The target is a type II toxin-antitoxin system RelE/ParE family toxin from Weeksellaceae.

Target sequence: MVEKIIWTTQAKNELFDILDYWKNRNKSTIYSQKLFQLIQNQINLIILFPEIGRKTNFEDVRVKIIKEYLLFYEVKDSNLYILTIKSSKQNPNKFRIK

Starting nanobody, numbered sequentially along the chain: QVQLQESGGGLVQAGGSLTLSCAVSGLTFSRSAFGWFRQAPGKEREFVAAIDNNGGKTYYTDSVKGRFTISRDNAKNTVFLQMNSLKPEDTAVYYCAAREPILYGGKQVLGPDPYWGQGTQVTVSS

All structures and binding effects here are computed; none are measured.

Q: Is Tyr59Phe + Tyr104Arg expected to increase the nanobody's affinity for the target?

A: Yes, an increase is expected. The starting design has no reliable binding mode, whereas this variant places CDR2 Phe59 against the target's helical Asn41, Asn44, Leu45 and Leu48, and CDR3 Arg104 in a salt bridge with target Glu3. Dropping a hydroxyl plausibly suits the leucines, and arginine complements the acid, though their contributions are not separated. The variant becomes the parent sequence.

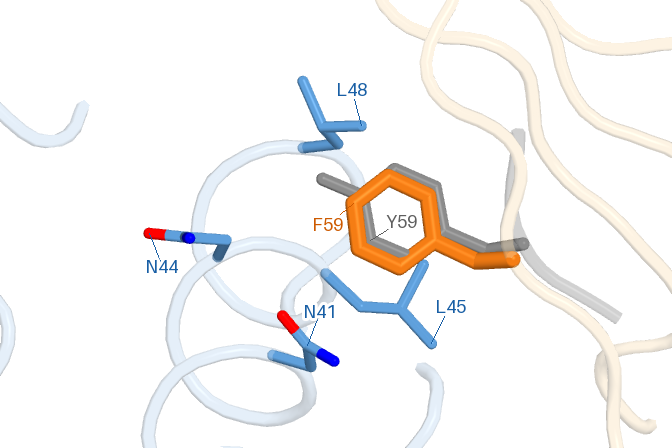
Tyr59Phe beside Asn41, Asn44, Leu45 and Leu48, with the old side chain gray, the new one orange and target residues blue. Dashes in these pictures mark polar contacts in a single prediction; the text goes by what most predictions agree on, which may be fewer bonds.

Q: Is Gly35His + Asp52Ile + Ala97Leu + Leu110Ile predicted to make the better binder?

A: No, it is predicted to be far worse, with no dependable placement. In the parent, Gly35 and Ala97 adjoin target Phe49, Asp52 meets target Leu48, and Leu110 meets target Met1 and Leu48. Enlarging the two small residues may crowd Phe49.

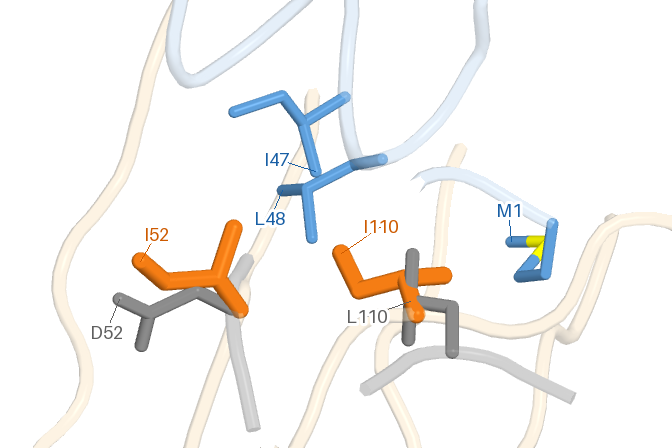
Leu110Ile and Asp52Ile overlaid on the parent's pose, near target Met1, Ile47 and Leu48.

Q: Does Phe59Leu + Arg104Ser + Leu110Trp + Gly111Ala show enhanced predicted affinity over the parent sequence?

A: No, it is greatly diminished, and the model cannot settle on a complex. The variant removes the ring on the target helix and the charge paired with Glu3, while adding bulk near target Met1. Any of these could contribute.

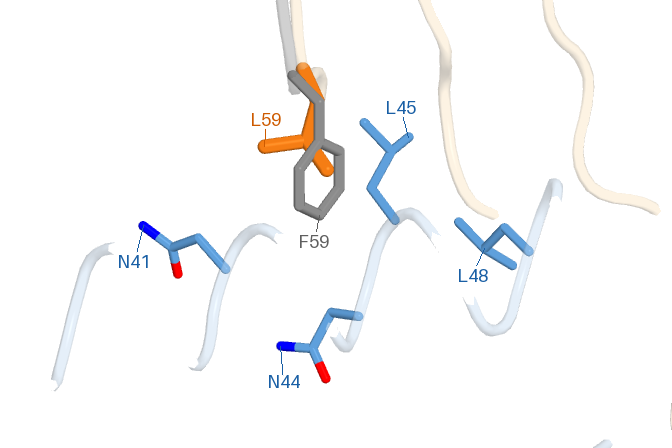
Phe59Leu beside target Asn41, Asn44, Leu45 and Leu48.

Q: Does Asn54Ile + Ile102Val + Pro112Ser + Pro114Leu weaken predicted binding?

A: No, it strengthens it. Pro114 in CDR3 only grazes target Phe49 and Glu51, whereas Leu114 rests against both. Binder positions 54 and 102 make no lasting contact before or after, and 112 still just brushes target Met1. Leucine's longer nonpolar reach is a plausible but unisolated explanation. All four mutations enter the parent sequence.

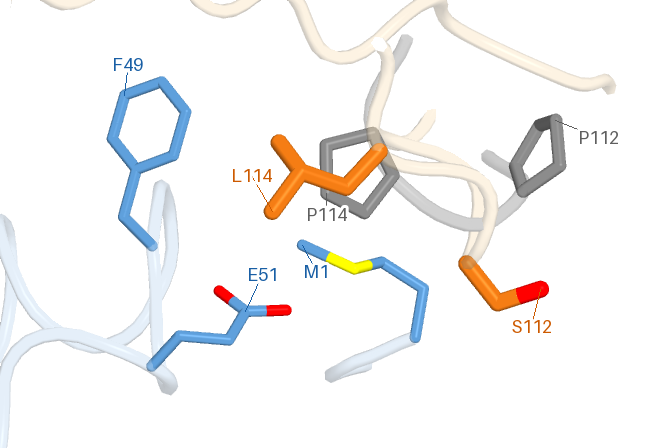
Pro114Leu and Pro112Ser near target Met1, Phe49 and Glu51.

Q: Is Asn53Trp + Leu110Pro expected to increase affinity?

A: No, a decrease is expected. Trp53 in CDR2 covers target Leu48, which asparagine hardly reaches, but Pro110 in CDR3 trades leucine's contacts with target Met1 and Leu48 for Ile47. Here that trade may cost more than the ring supplies.

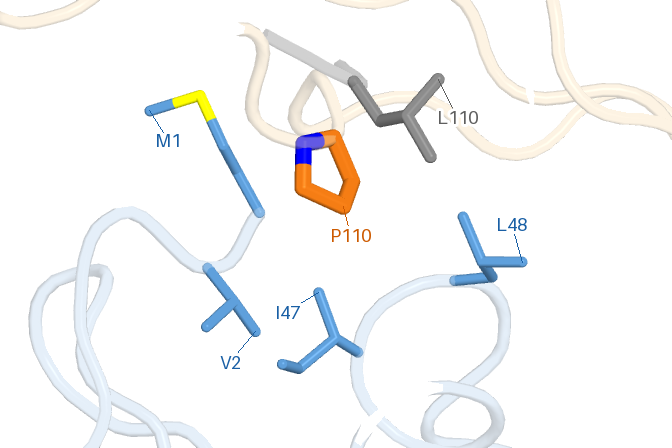
Leu110Pro near target Met1, Val2, Ile47 and Leu48.

Q: Is Gly35Phe + Phe59Ile + Arg104His + Leu110Pro predicted to bind better?

A: No, far worse, and its position on the target is uncertain. Ile59 lacks the flat ring that lies along the target helix, mostly neutral His104 is a poor salt-bridge partner for target Glu3, and Phe35 may crowd target Phe49.

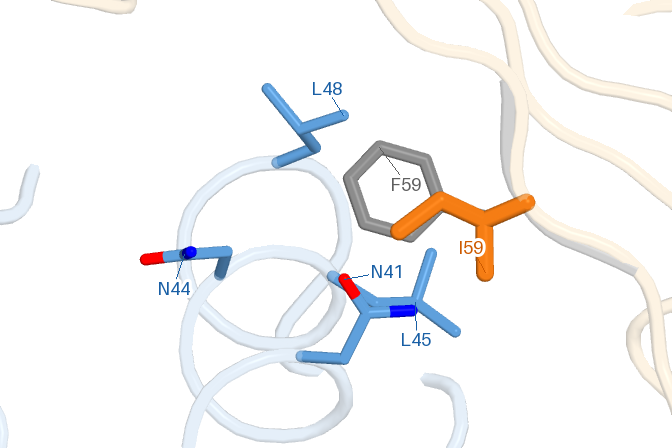
Phe59Ile overlaid on the parent's pose, beside target Asn41, Asn44, Leu45 and Leu48.

Q: Does Ala33Lys + Arg104Ser + Ser112Gln + Leu114Tyr enhance predicted affinity?

A: No, it diminishes it sharply, leaving no trustworthy complex. Lys33 brings a charge to CDR1 beside the nonpolar target Leu48 and Phe49, Ser104 cannot form the salt bridge to target Glu3, and Tyr114 may fit Phe49 less well than leucine.

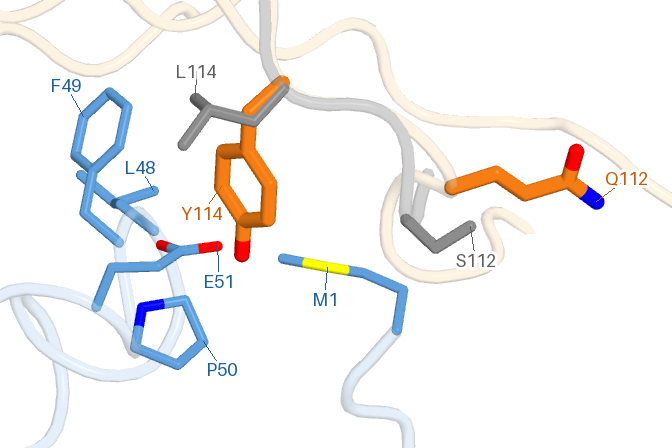
Leu114Tyr and Ser112Gln overlaid on the parent's pose, near target Met1, Leu48, Phe49, Pro50 and Glu51.

Q: Does Ala33Ser + Gly35Asn + Lys57Gly + Phe59Leu weaken predicted binding?

A: Yes, severely, and no convincing arrangement emerges. The variant removes both the Phe59 ring and the side chain of Lys57, which hydrogen-bonds to target Asn41. The polar groups added near target Phe49 may also be unwelcome.

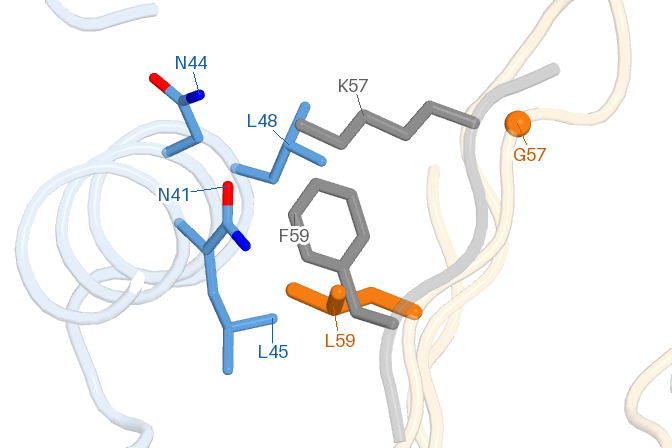
Phe59Leu and Lys57Gly beside target Asn41, Asn44, Leu45 and Leu48.

Q: Is Phe34Leu + Ala50Glu + Arg104Lys + Leu110Phe expected to raise affinity?

A: No, a large decrease is expected, without a reliable binding mode. Ala50 in CDR2 sits against target Phe49, so glutamate there probably buries a charge. Lys104 stays positive, but whether it could replace arginine cannot be read from this combination.

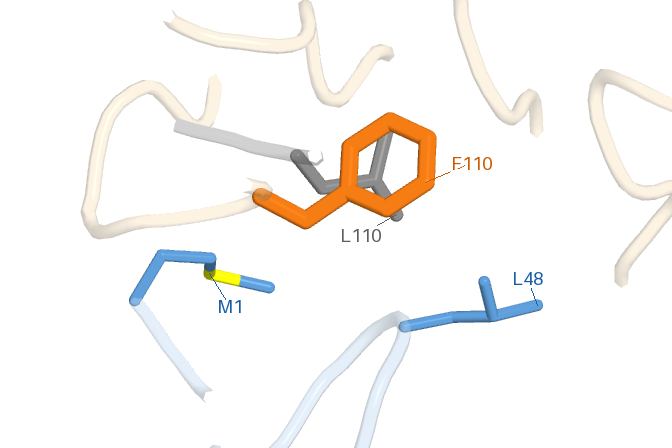
Leu110Phe overlaid on the parent's pose, near target Met1 and Leu48.

Q: Is Phe34Met + Asn53Trp + Pro101Ser + Leu110Pro predicted to be the better binder?

A: Yes, far better. Trp53 again covers target Leu48, and Pro110 now meets both Ile47 and Leu48. Binder Ala33 gains contact with target Phe49, and binder Val109 with Met1, which Leu110 used to cover.

Because Asn53Trp + Leu110Pro alone fares worse on the same parent, the difference lies with Phe34Met, Pro101Ser or both. Position 34 still only skims target Phe49 and 101 has no stable contact, so the effect may come indirectly, through loop shape. All four mutations join the parent sequence.

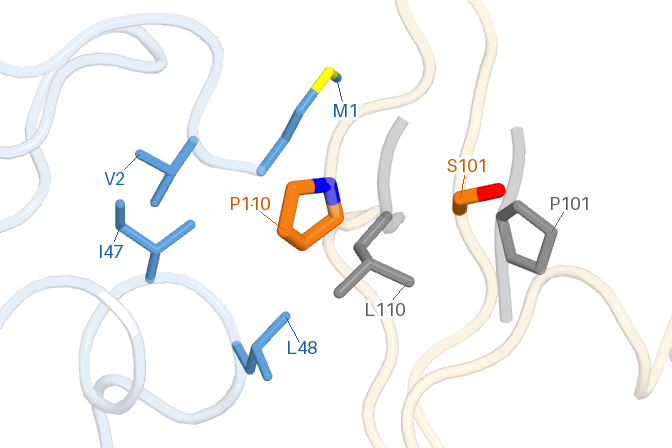
Leu110Pro and Pro101Ser near target Met1, Val2, Ile47 and Leu48.

Q: Does Asp52Glu + Lys57Glu + Arg99His + Leu114Met show enhanced predicted affinity?

A: No, it is much diminished, and the placement is unresolved. In the parent, CDR3 Arg99 hydrogen-bonds to the target's Leu48 backbone and forms a salt bridge with Glu51. Shorter, mostly uncharged histidine is unlikely to do both, though the other mutations may share responsibility.

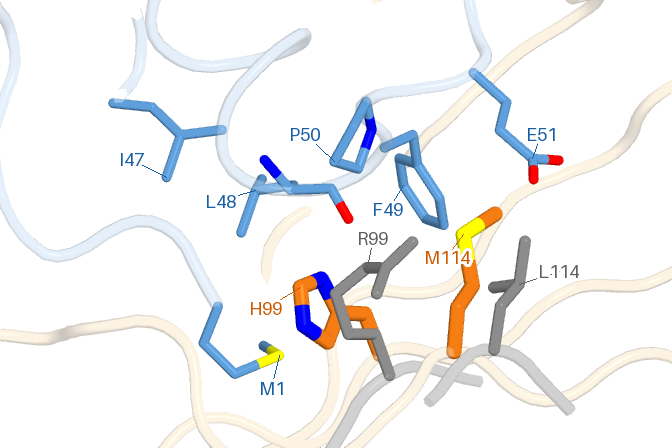
Arg99His and Leu114Met near target Met1, Ile47, Leu48, Phe49, Pro50 and Glu51.

Q: Does Asp52Ser + Phe59Tyr + Gln108Tyr + Pro110Ser weaken predicted binding?

A: Yes, it does. Tyr59 keeps phenylalanine's partners, and positions 52 and 108 remain marginal. However, Ser110 only brushes target Met1, Val2 and Ile47, and binder Trp53 leaves Leu48. Thinner nonpolar cover over target Ile47 and Leu48 is a likely cost.

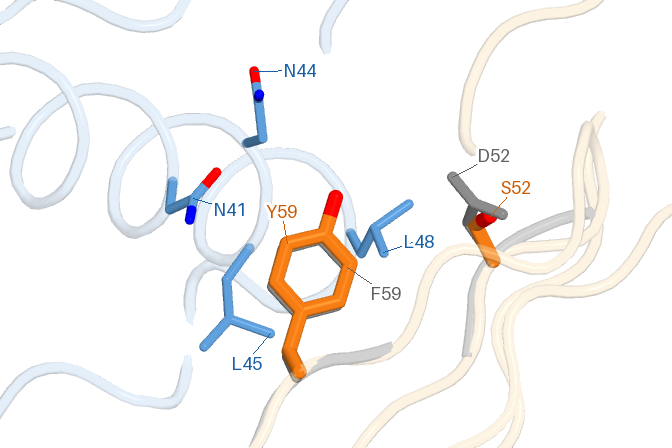
Phe59Tyr and Asp52Ser beside target Asn41, Asn44, Leu45 and Leu48.

Q: Is Trp53Phe + Lys57Tyr + Arg99Leu + Pro110Leu expected to increase affinity?

A: No, a steep decrease is expected, with no credible complex. Leu99 can supply neither arginine's hydrogen bond nor its salt bridge, and both Trp53 and Pro110, which cover target Leu48, are replaced. Leucine at 110 is compatible with earlier parents, so it is a less obvious suspect.

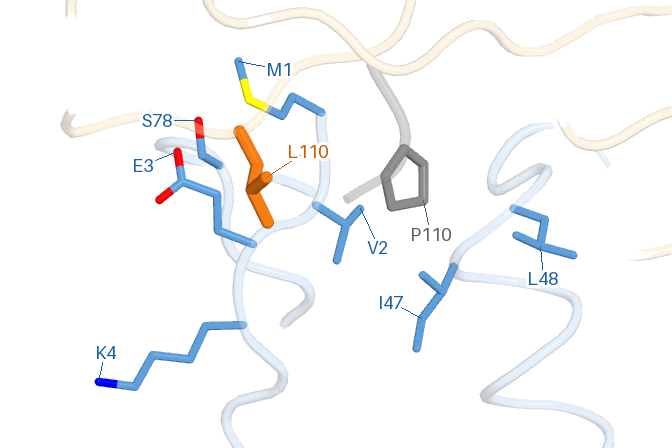
Pro110Leu overlaid on the parent's pose, near target Met1, Val2, Glu3, Lys4, Ile47, Leu48 and Ser78.

Q: Is Ile54Arg + Phe59Tyr + Gly111Ile + Leu114Ala predicted to bind better?

A: No, far worse. Tyr59 retains only target Leu45, and short Ala114 loses Phe49 and scarcely reaches Glu51. Binder Arg99 gains target Phe49, but Trp53, Arg104 and Val109 all lose packing, suggesting a widely loosened interface.

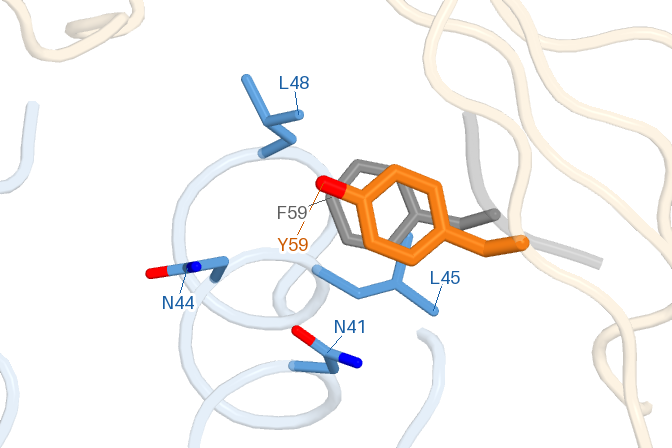
Phe59Tyr beside target Asn41, Asn44, Leu45 and Leu48.

Q: Does Ala50Tyr + Trp53Met + Lys107Asn + Gly111Val enhance predicted affinity?

A: No, it is strongly diminished. Tyr50 reaches target Leu45 and Leu48 as well as Phe49, and Asn107 hydrogen-bonds to target Asn44. Yet the nanobody shifts: Met53 disengages, and binder Phe37, Phe47 and Phe59 lose target Ile52, Leu45 and Asn41, respectively. The bulky tyrosine may gain its contacts by displacing others.

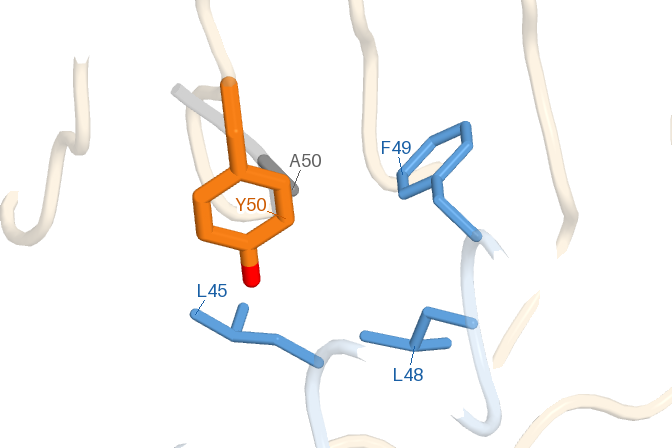
Ala50Tyr beside target Leu45, Leu48 and Phe49.

Q: Does Gly35Ala + Ala97Asn + Val109Ile + Leu114Ala weaken predicted binding?

A: Yes, greatly. Ala35 and Asn97 press closer to target Phe49, and Ile109 adds Glu3 to its Met1 contact. But Ala114 gives up target Phe49 and Glu51, and framework Phe37 loses target Ile52. The added contacts apparently cannot offset these losses.

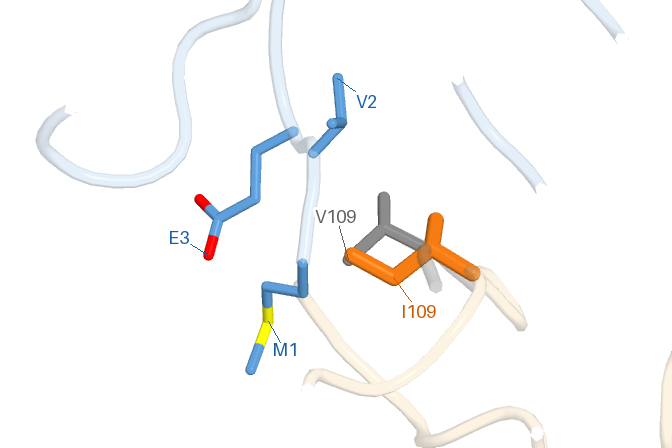
Val109Ile near target Met1, Val2 and Glu3.

Q: Is Asp52Thr + Trp53Ser + Lys57Asn + Phe59Tyr expected to increase affinity?

A: No, a large decrease is expected. Small, polar Ser53 abandons target Leu48, Asn57 loses lysine's light touch on Asn41, and Tyr59 keeps only Asn41 and Leu45. Binder Arg99 gains packing with Leu48 but loses its Glu51 salt bridge, so disruption in CDR2 seems to spread to CDR3.

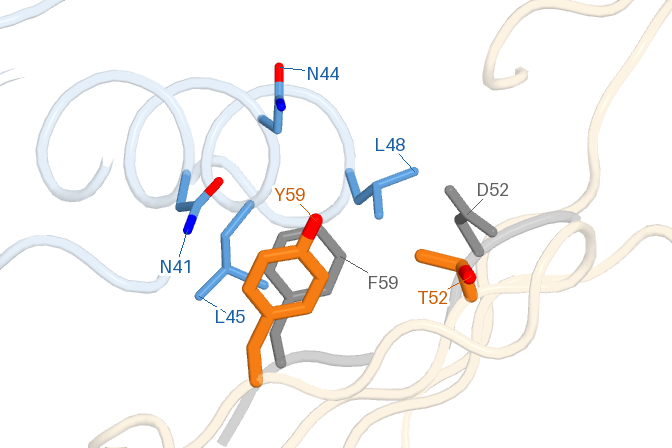
Phe59Tyr and Asp52Thr beside target Asn41, Asn44, Leu45 and Leu48.

Q: Is Val102Ser + Arg104Thr + Gly111Tyr + Ser112Glu predicted to make the better binder?

A: No, a far worse one. In the parent, Val102 and Arg104 now both lie against target Met1, and Arg104 pairs with Glu3; their replacements make none of these contacts. Tyr111 reaches target Met1 and Val75, but the nanobody moves, with Val109 leaving Met1 and Pro110 leaving Ile47. One new ring seems a poor substitute for this cluster.

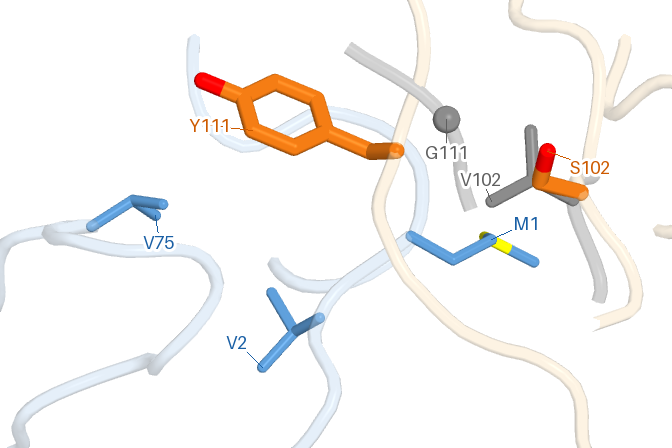
Gly111Tyr and Val102Ser near target Met1, Val2 and Val75.

Q: Does Phe59Thr + Arg99His + Pro110Ile + Leu114Arg show enhanced predicted affinity?

A: No, it is greatly diminished. In a shifted complex, Thr59 hydrogen-bonds to target Gln42 and Lys64, His99 keeps the Leu48 backbone bond, and Arg114 takes over the Glu51 salt bridge. Meanwhile Ile110 misses target Ile47, and binder Ala33, Phe37 and Phe47 lose target Phe49, Ile52 and Leu45, respectively. New polar bonds apparently do not repay the lost nonpolar fit.

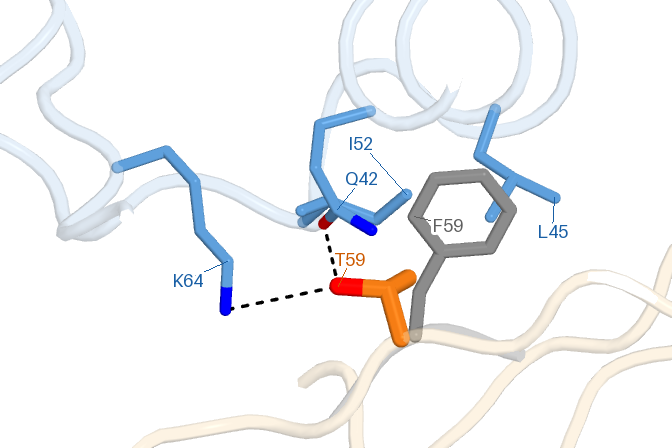
Phe59Thr near target Gln42, Leu45, Ile52 and Lys64, with the parent overlaid on the new pose.

The best design overall is the parent sequence produced by Phe34Met + Asn53Trp + Pro101Ser + Leu110Pro. It has a confidently modelled interface and is predicted to bind far better than the start.

Final sequence: QVQLQESGGGLVQAGGSLTLSCAVSGLTFSRSAMGWFRQAPGKEREFVAAIDWIGGKTFYTDSVKGRFTISRDNAKNTVFLQMNSLKPEDTAVYYCAARESVLRGGKQVPGSDLYWGQGTQVTVSS

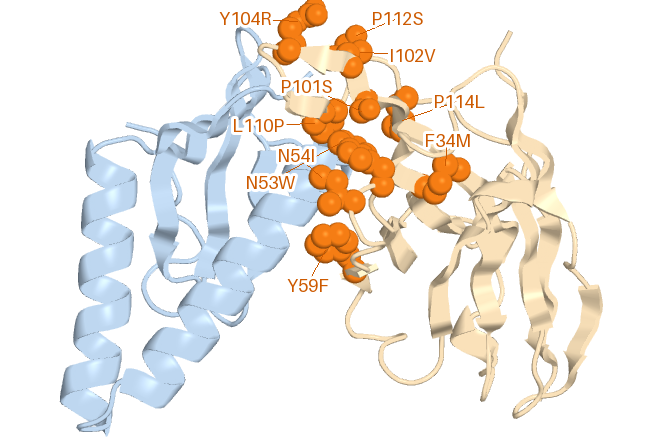
The final complex, target pale blue and binder pale orange, with side chains that differ from the start as orange spheres.

The predictions favor nonpolar cover over the target's Leu45, Ile47, Leu48, Phe49 and Ile52. The binder supplies it with aromatic rings at Phe59, Trp53 and framework Phe37 and Phe47, alongside Pro110 and Leu114. Small Ala33 and Ala50 fit against target Phe49, while Val102 and Val109 cover target Met1. Two binder arginines meet the acidic edges: Arg99 engages Glu51 and the Leu48 backbone, and Arg104 engages Glu3. Trp53 and Pro110 are favored only in the company of Met34 and Ser101.

Because mutations come in groups, single-position preferences remain inferences. The predictions disfavor bulk or charge at binder positions 33, 35, 50 and 97, shrinking Trp53 or Leu114, replacing Phe59 or either arginine, and gaining new contacts at the price of shifting the nanobody on the target's hydrophobic patch.